# A nanobody against the helical face of YgiN

The surface that the nanobody covered on the quinol monooxygenase YgiN from Acidaminobacter was mostly helical. Alanines and leucines formed a nonpolar patch, bordered by glutamates, a lysine, a glutamine, an asparagine and a loop proline.

Target sequence: MIKVVSKNQVPTENIEAFKALAAKMVEETVKEDGCIDYALFEDESNPNVLVFVETWESKAHLEAHFQAPHFKLYVPQMGELRTDKELSILKTV

Starting nanobody: QVQLQESGGGLVQAGGSLRLSCAASGSISDIKASTWYRQAPGKQREWVATMFRSGEVHYASSVEGRFTLSRDNAKNTVYLQMNSLKPEDTAVYYCNLFGKKGSYWGQGTQVTVSS

The predicted pose of the binder on its target:
């Protein structure tokens, strides 16, 4: 089981566009083999921090996700809307 | 230091059309995304549409199919074509350009749609 936390710093003017792209990303990603959970969250006290929290069955499933058409389509566009990104790929202790 | 001037607003009857322009006064070579927002009296600012450097555009569901975002790179101008206008589209429309050095905003242009 792999947990992924993708924290994005998104300027106020880009928040709604980022959320629209994220919704399309979630819609396609939840259909993928090995996707257990995939959703976008907003930091409760900072709306400029938007966080993907993901659960994947295995690292191999996560690696297949990086090659998905929807990943290659939407992730670069979300990248144009943010100023920073922190990615954590986590295993159980 | 890019300055933006919106134009093309005004009064129009329901079902009509308007074309808004957002003209930049300086170099916009580092612009990553162009966005239109609108704000009706007493309401929060609402996202309308965003166009990426590639020319790909995403629209709010409330305007999709009626509004078209485009640009003229030679004139450093972004356009919002608004068709099939409704009284609910009445707002001040703002242009935002986002790039490496941050954001640039216009002062807004009023659109009023009468029934």
């Amino acid at each position: 089981m792999i947990k992924v936390v993708s924290k994005n710093q998104v300027p106020t003017e880009n928040i709604e566009a980022f959320k629209a792209l994220a919704a399309k990303m979630v819609e396609e990603t939840v259909k993928e083999d090995g996707c257990i959970d995939y959703a976008l969250f907003e930091d409760e006290s900072n709306p400029n921090v938007l966080v993907f929290v993901e659960t994947w069955e295995s690292k191999a499933h996560l690696e297949a996700h990086f090659q998905a058409p929807h990943f290659k389509l939407y992730v670069p566009q979300m990248g144009e809307l943010r100023t920073d990104k922190e990615l954590s790929i986590l295993k159980t202790v | 230091q890019v300055q933006l001037q919106e134009s093309g607003g005004g009064l129009v009857q329901a079902g009509g059309s308007l074309r808004l322009s957002c003209a930049a006064s300086g170099s916009i070579s580092d612009i990553k995304a162009s966005t239109w927002y609108r704000q009706a009296p007493g309401k929060q600012r609402e996202w309308v549409a965003t166009m990426f450097r590639s020319g790909e555009v995403h629209y709010a569901s409330s305007v999709e199919g009626r509004f078209t975002l485009s640009r003229d790179n030679a004139k450093n101008t972004v356009y919002l074509q608004m068709n099939s206008l409704k009284p609910e589209d009445t707002a001040v429309y703002y242009c935002n350009l986002f790039g490496k050095k941050g954001s640039y905003w216009g002062q807004g242009t009023q659109v009023t749609v009468s029934s």

Residues are numbered sequentially along each chain, not by an antibody convention. All structures and all gains or losses in binding were computed predictions, and none was checked by experiment. In each round a script mutated the incumbent, the best design up to that point.

## CDR2 and CDR3 around the nonpolar patch

Round 1 made S54T and H58L in CDR2. Ser54 had no lasting contact with the target, while His58 lay against target Leu21 and hydrogen-bonded to Lys24 and Gln77. Computed binding went up, and both mutations were carried forward. Leu58 rested on target Ala20, Leu21 and Lys24, whereas Thr54 still had no steady partner. Leucine plausibly suited these aliphatic surfaces, including the lysine's hydrocarbon stem, although neither mutation was tested alone.

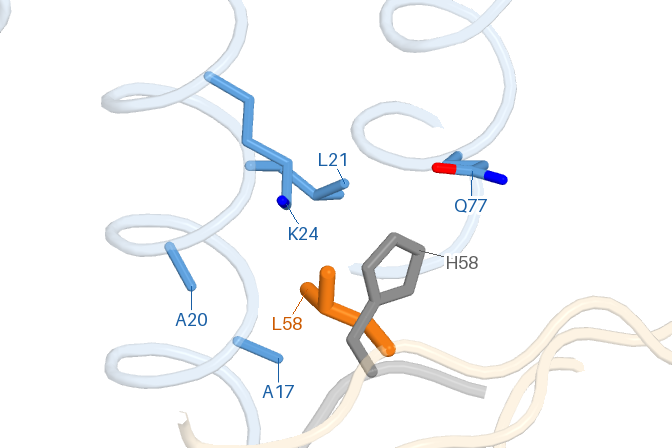
H58L, with the old side chain in gray, the new one in orange, and target Ala17, Ala20, Leu21, Lys24 and Gln77 in blue. Here and below, any dashes link polar atoms that lie close in one sampled model; only those that persist from model to model count as bonds in the text.

Round 2 combined T50F in CDR2 with N96Q in CDR3. Thr50 had touched target Ala17, and Asn96 target Glu13. The pair was predicted to diminish binding greatly and was discarded. No reliable complex emerged. A phenyl ring may have been too bulky so close to the helix, but the longer glutamine could also have contributed.

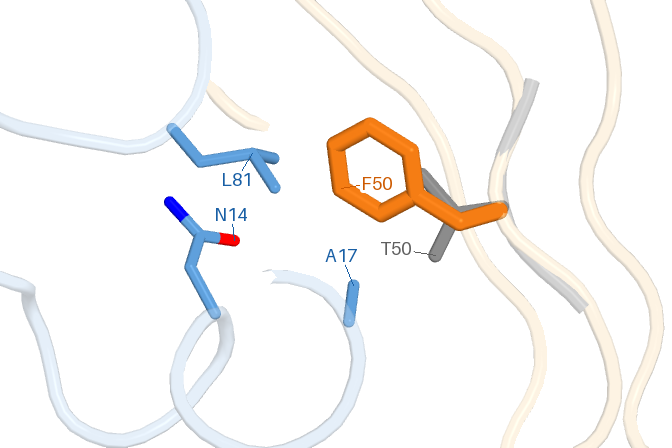
T50F superimposed on the earlier pose, near target Asn14, Ala17 and Leu81.

Round 3 introduced F52L and F98N. Phe52 in CDR2 had covered target Leu21, Gln77 and Leu81, and Phe98 in CDR3 had met target Pro11, Asn14 and Leu81. Computed binding went down sharply, and the incumbent stood. The variant could not be placed with confidence, perhaps because broad aromatic faces had given way to a smaller aliphatic group and a polar amide.

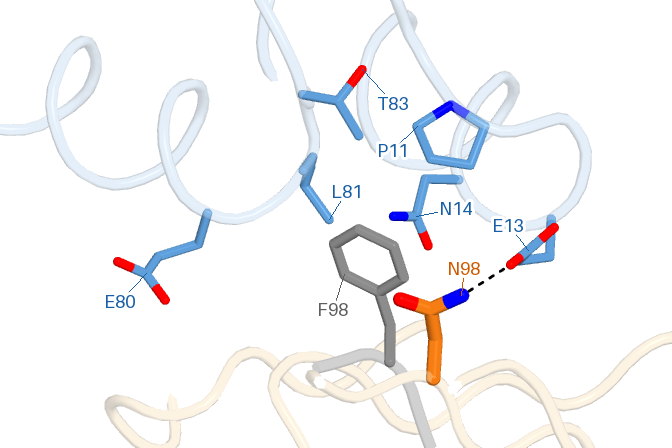
F98N among target Pro11, Glu13, Asn14 and Leu81.

In round 4, F98Y added a hydroxyl to the same ring beside target Pro11, Asn14 and Leu81. This was predicted to boost binding, and Tyr98 joined the incumbent. It stayed against Pro11 and Asn14 but no longer packed against Leu81. Tyrosine may have suited this partly polar rim, though no new contact explained the gain.

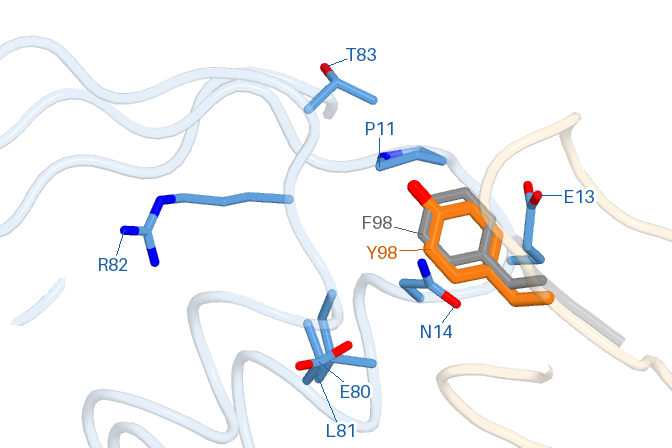
F98Y with target Pro11, Asn14, Leu81 and their neighbors.

Round 5 paired A33R in CDR1 with Y98S. Ala33 had only grazed target Leu81, while Tyr98 lay on target Pro11 and Asn14. Computed binding went down steeply, so neither mutation was kept. There was no dependable model of the complex. Serine probably could not replace the ring's packing, and a long, charged arginine may have fitted poorly beside a leucine.

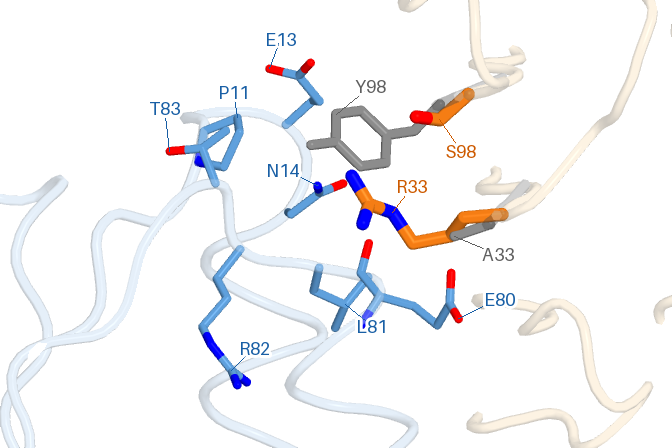
Y98S and A33R overlaid on the earlier pose, with target Pro11, Asn14 and Leu81.

Round 6 brought E56Y in CDR2 together with Y98M. Glu56 had hydrogen-bonded to target Gln77, and Tyr98 had covered target Pro11 and Asn14. The combination was predicted to diminish binding severely and was dropped. Its placement on the target was uncertain. Flexible methionine may have been a poor substitute for a flat ring, but this round could not separate the two mutations.

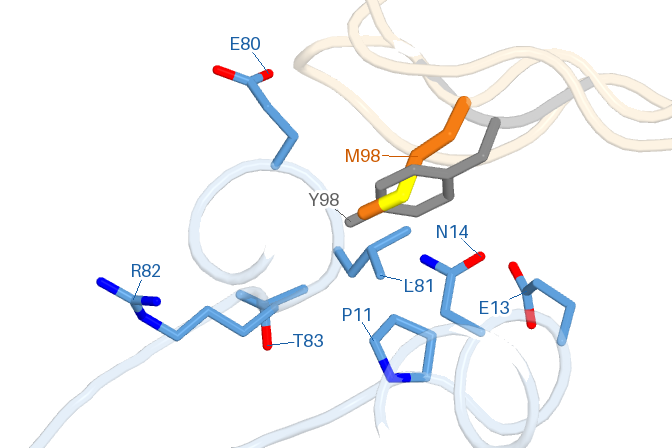
Y98M beside target Pro11, Glu13, Asn14 and Leu81.

## The helix bearing target Gln77 and Glu80

Round 7 tested K32R in CDR1, where Lys32 leaned against target Glu80. Computed binding was essentially unchanged, and the incumbent kept its lysine. Arg32 preserved the packing and added a salt bridge to Glu80. Exposed ion pairs often do little more than repay the cost of shedding water, which may have been the case here.

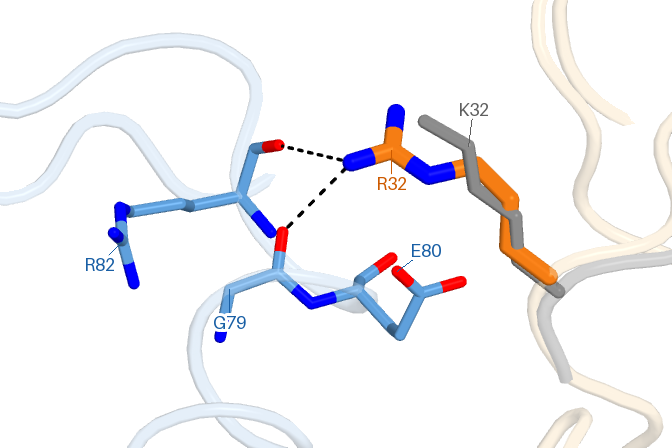
K32R next to target Gly79, Glu80 and Arg82.

The only mutation in round 8 was F52S, at the ring that spanned target Leu21, Gln77 and Leu81. Computed binding went far down, and Phe52 stayed. No trustworthy bound arrangement was found. The loss could be assigned to this position alone, and it suggested that a small polar side chain could not cover the target's leucines as the ring had.

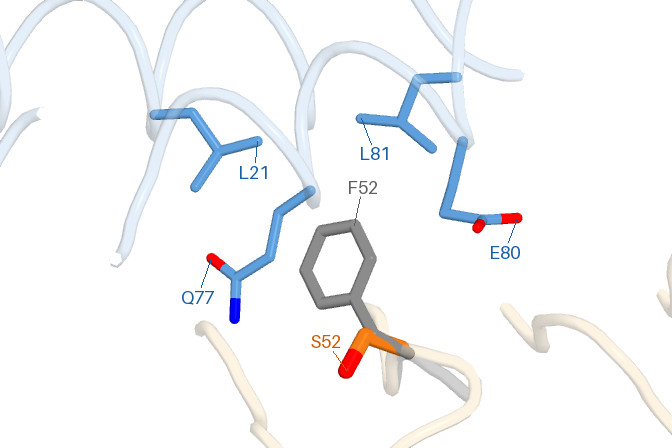
F52S placed on the earlier pose, facing target Leu21, Gln77, Glu80 and Leu81.

Round 9 joined E56Y to L58I. In the incumbent, Glu56 hydrogen-bonded to target Gln77, and Leu58 contacted target Leu21 and Lys24. Together the mutations were predicted to boost binding, and both were adopted. Tyr56 lay across target Leu73, Tyr74 and Gln77, Ile58 touched target Ala20, Leu21 and Lys24, and the binder's Thr54 gained a hydrogen bond to Gln77. The nonpolar interface seemed to have widened while Gln77 kept a polar partner, although the credit belonged to the pair. The result also pointed to Y98M as the likelier cause of the loss in round 6.

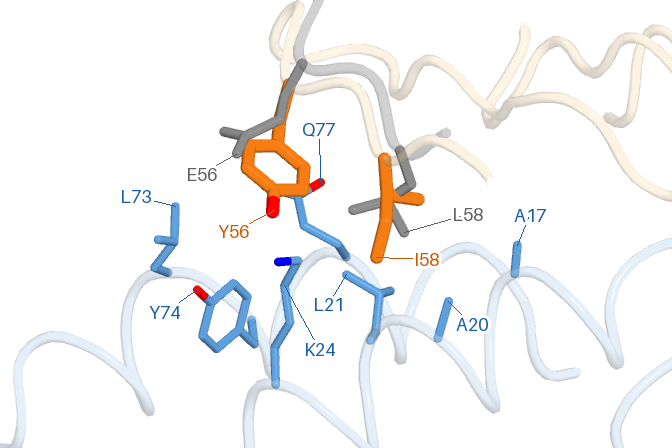
L58I and E56Y with target Ala20, Leu21, Lys24, Leu73, Tyr74 and Gln77.

Round 10 made K32L and R53Y. Both positions faced target Glu80, with Lys32 resting against it and Arg53 of CDR2 forming a salt bridge. Computed binding went down heavily, and the variant was set aside. It had no well-defined position on the target. Removing both positive charges probably left the glutamate without a complementary partner, though each mutation's share was unknown.

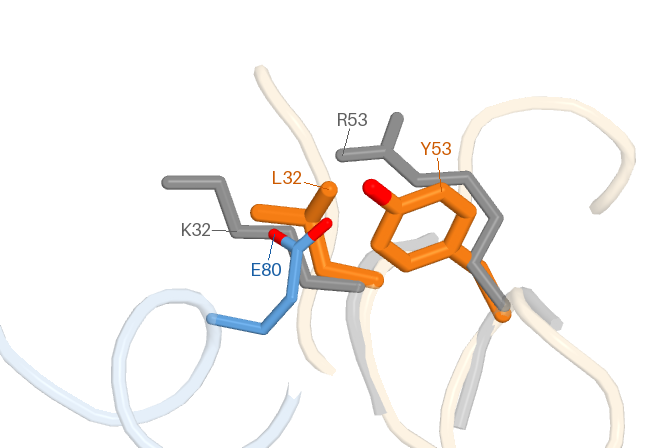
R53Y and K32L superimposed on the earlier pose around target Glu80.

## The flanks of the patch

Round 11 applied Y98T to the ring lying on target Pro11 and Asn14. On its own, this mutation was predicted to diminish binding greatly, and Tyr98 was retained. Thr98 hydrogen-bonded to Asn14, but the ring's packing was gone, and elsewhere the binder's Tyr56 lost contact with target Tyr74. A hydrogen bond apparently could not replace an aromatic face against proline, a reading consistent with the earlier asparagine, serine and methionine variants.

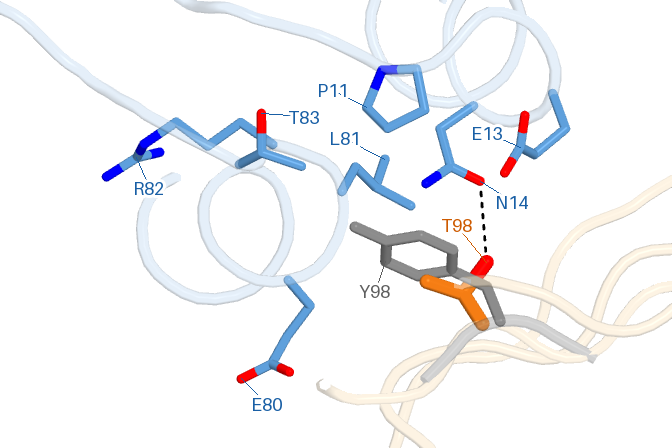
Y98T near target Pro11, Glu13, Asn14 and Leu81.

In round 12, T54A replaced the threonine that hydrogen-bonded to target Gln77. Computed binding held about level, leaving the incumbent in place. Ala54 only brushed Gln77, while the binder's Tyr56 picked up a contact with target Leu21. Either the hydrogen bond was worth little or the new packing made up for it.

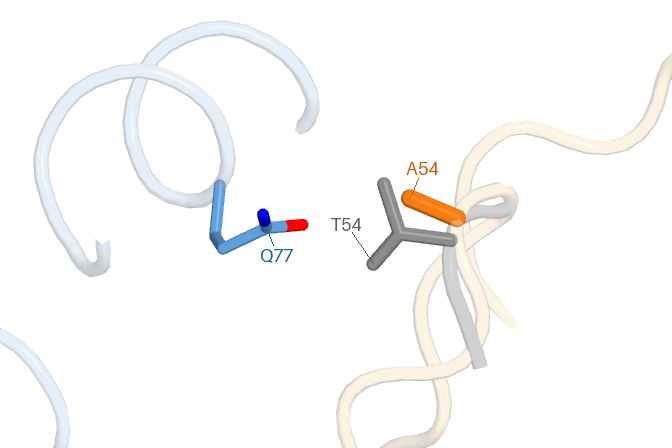
T54A opposite target Gln77.

Round 13 coupled K32L with Y56H. Lys32 had touched target Glu80, and Tyr56 had covered target Leu73, Tyr74 and Gln77. Computed binding went down sharply, and both mutations were rejected. The modelled complex was too uncertain to interpret. The smaller, more polar histidine may have covered less of the helix, but the lost charge was also suspect, since both variants carrying Leu32 had fared badly.

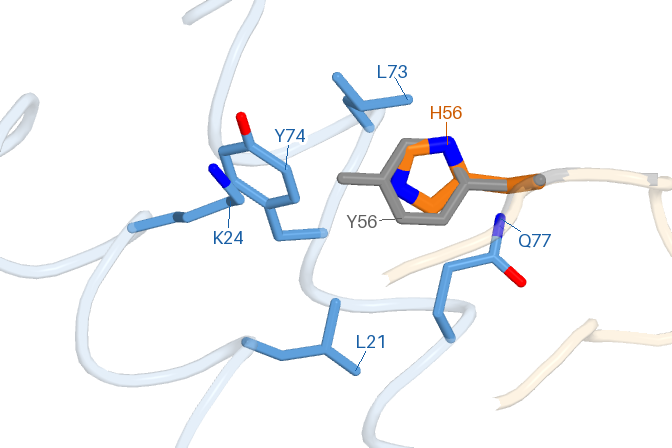
Y56H overlaid on the earlier pose, with target Leu21, Lys24, Leu73, Tyr74 and Gln77.

## The helix from target Glu13 to Leu21

Round 14 comprised T54Q and, in CDR3, S103L. Thr54 had hydrogen-bonded to target Gln77, while Ser103 both touched and hydrogen-bonded to target Glu13. The pair was predicted to diminish binding and was not kept. Gln54 made only glancing contact with Gln77, and Leu103 lay against Glu13 without a hydrogen bond. Because position 54 had tolerated alanine, the likelier cost was the loss of the serine hydroxyl beside the glutamate.

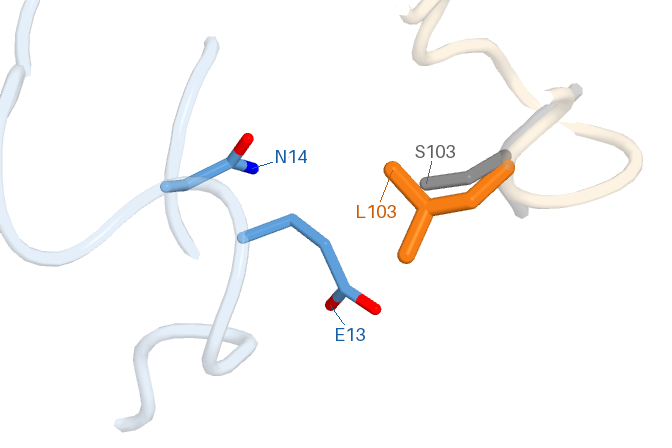
S103L beside target Glu13 and Asn14.

Round 15 introduced F52I and S103D. Phe52 had sat on target Leu21, Gln77 and Leu81, and Ser103 had been bonded to target Glu13. Computed binding went down by a wide margin, so the incumbent remained. No credible docking resulted. Isoleucine may have lacked the ring's reach, and aspartate would be expected to repel Glu13. Either effect might have sufficed.

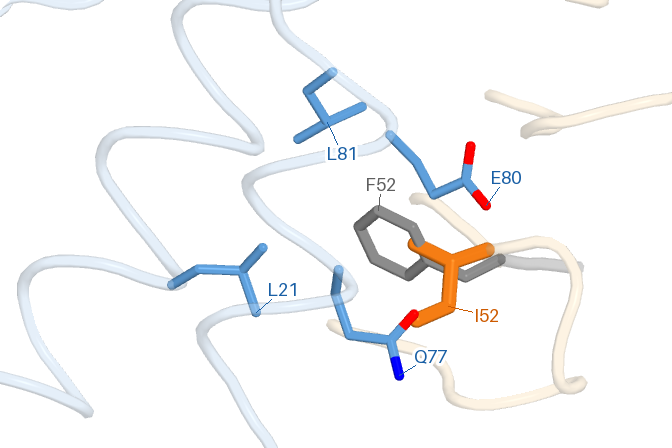
F52I placed on the earlier pose, among target Leu21, Gln77, Glu80 and Leu81.

Round 16 examined T50I at the binder's contact with target Ala17. The mutation was predicted to diminish binding severely, and Thr50 stayed. Although only a hydroxyl had been exchanged for an ethyl group, the variant could not be positioned reliably. Taken with T50F, this suggested a site with little spare room, or one that needed the hydroxyl.

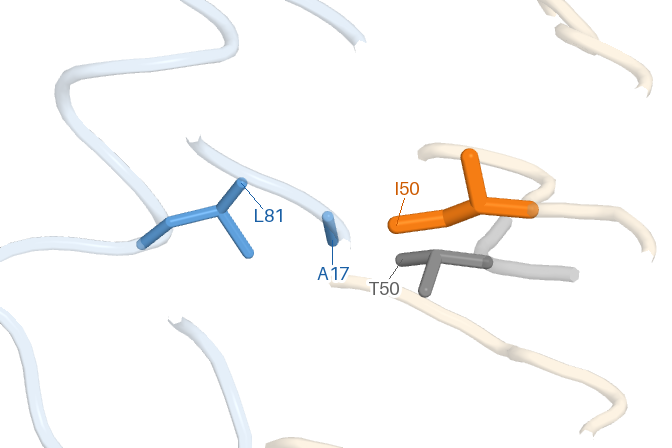
T50I superimposed on the earlier pose, near target Ala17 and Leu81.

Round 17 made S103Y at the serine that touched and hydrogen-bonded to target Glu13. Computed binding went down, and the serine was retained. Tyr103 lay against target Glu13 and Asn14 and hydrogen-bonded to Asn14, but the bond to Glu13 disappeared and the binder's Tyr98 lost its contact with target Pro11. The larger side chain seemed to gain its contacts at the expense of more useful ones.

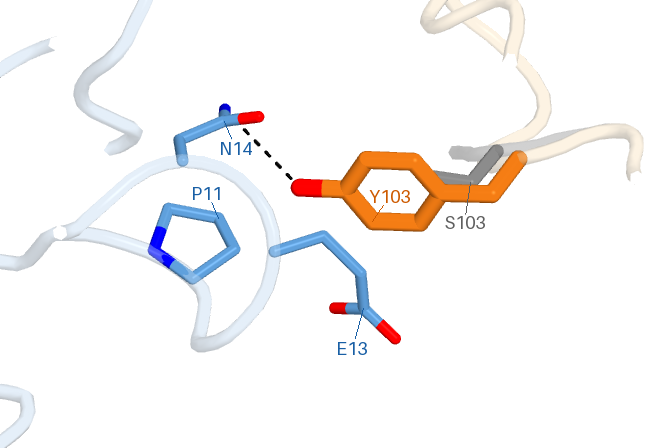
S103Y with target Pro11, Glu13 and Asn14.

## The interface as a whole

The best design was the incumbent established in round 9, carrying S54T, E56Y, H58I (by way of leucine) and F98Y. Together these mutations were predicted to boost binding greatly over the start, and the interface was modelled with confidence.

Final nanobody: QVQLQESGGGLVQAGGSLRLSCAASGSISDIKASTWYRQAPGKQREWVATMFRTGYVIYASSVEGRFTLSRDNAKNTVYLQMNSLKPEDTAVYYCNLYGKKGSYWGQGTQVTVSS

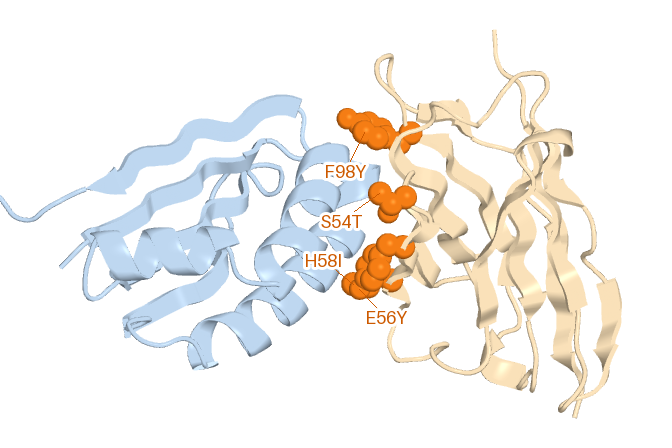
The final complex, with the target in pale blue, the binder in pale orange, and side chains that differ from the start as orange spheres.

The predictions favored a binder with aromatic rings spread across the site: Phe52 on target Leu21, Gln77 and Leu81, and Tyr98 on target Pro11 and Asn14. Single mutations supported both. Tyr56 on target Leu73, Tyr74 and Gln77 was favored jointly with an aliphatic Ile58 against target Ala20, Leu21 and Lys24.

Around these, the favored binder kept a compact Thr50 over target Ala17, a small hydrogen-bonding Ser103 at target Glu13, and positive charge from Arg53 and either lysine or arginine at position 32 facing target Glu80. Position 54 accepted threonine or alanine. The framework residues Tyr37 and Trp105 met target Glu13, and Trp47 covered target Glu16, Ala17 and Ala20, but none was varied. The predictions argued against nonaromatic residues at binder positions 52 and 98, added bulk at 50 or 103 and, on the weaker evidence of paired mutations, an acid beside target Glu13 or the removal of positive charge near target Glu80.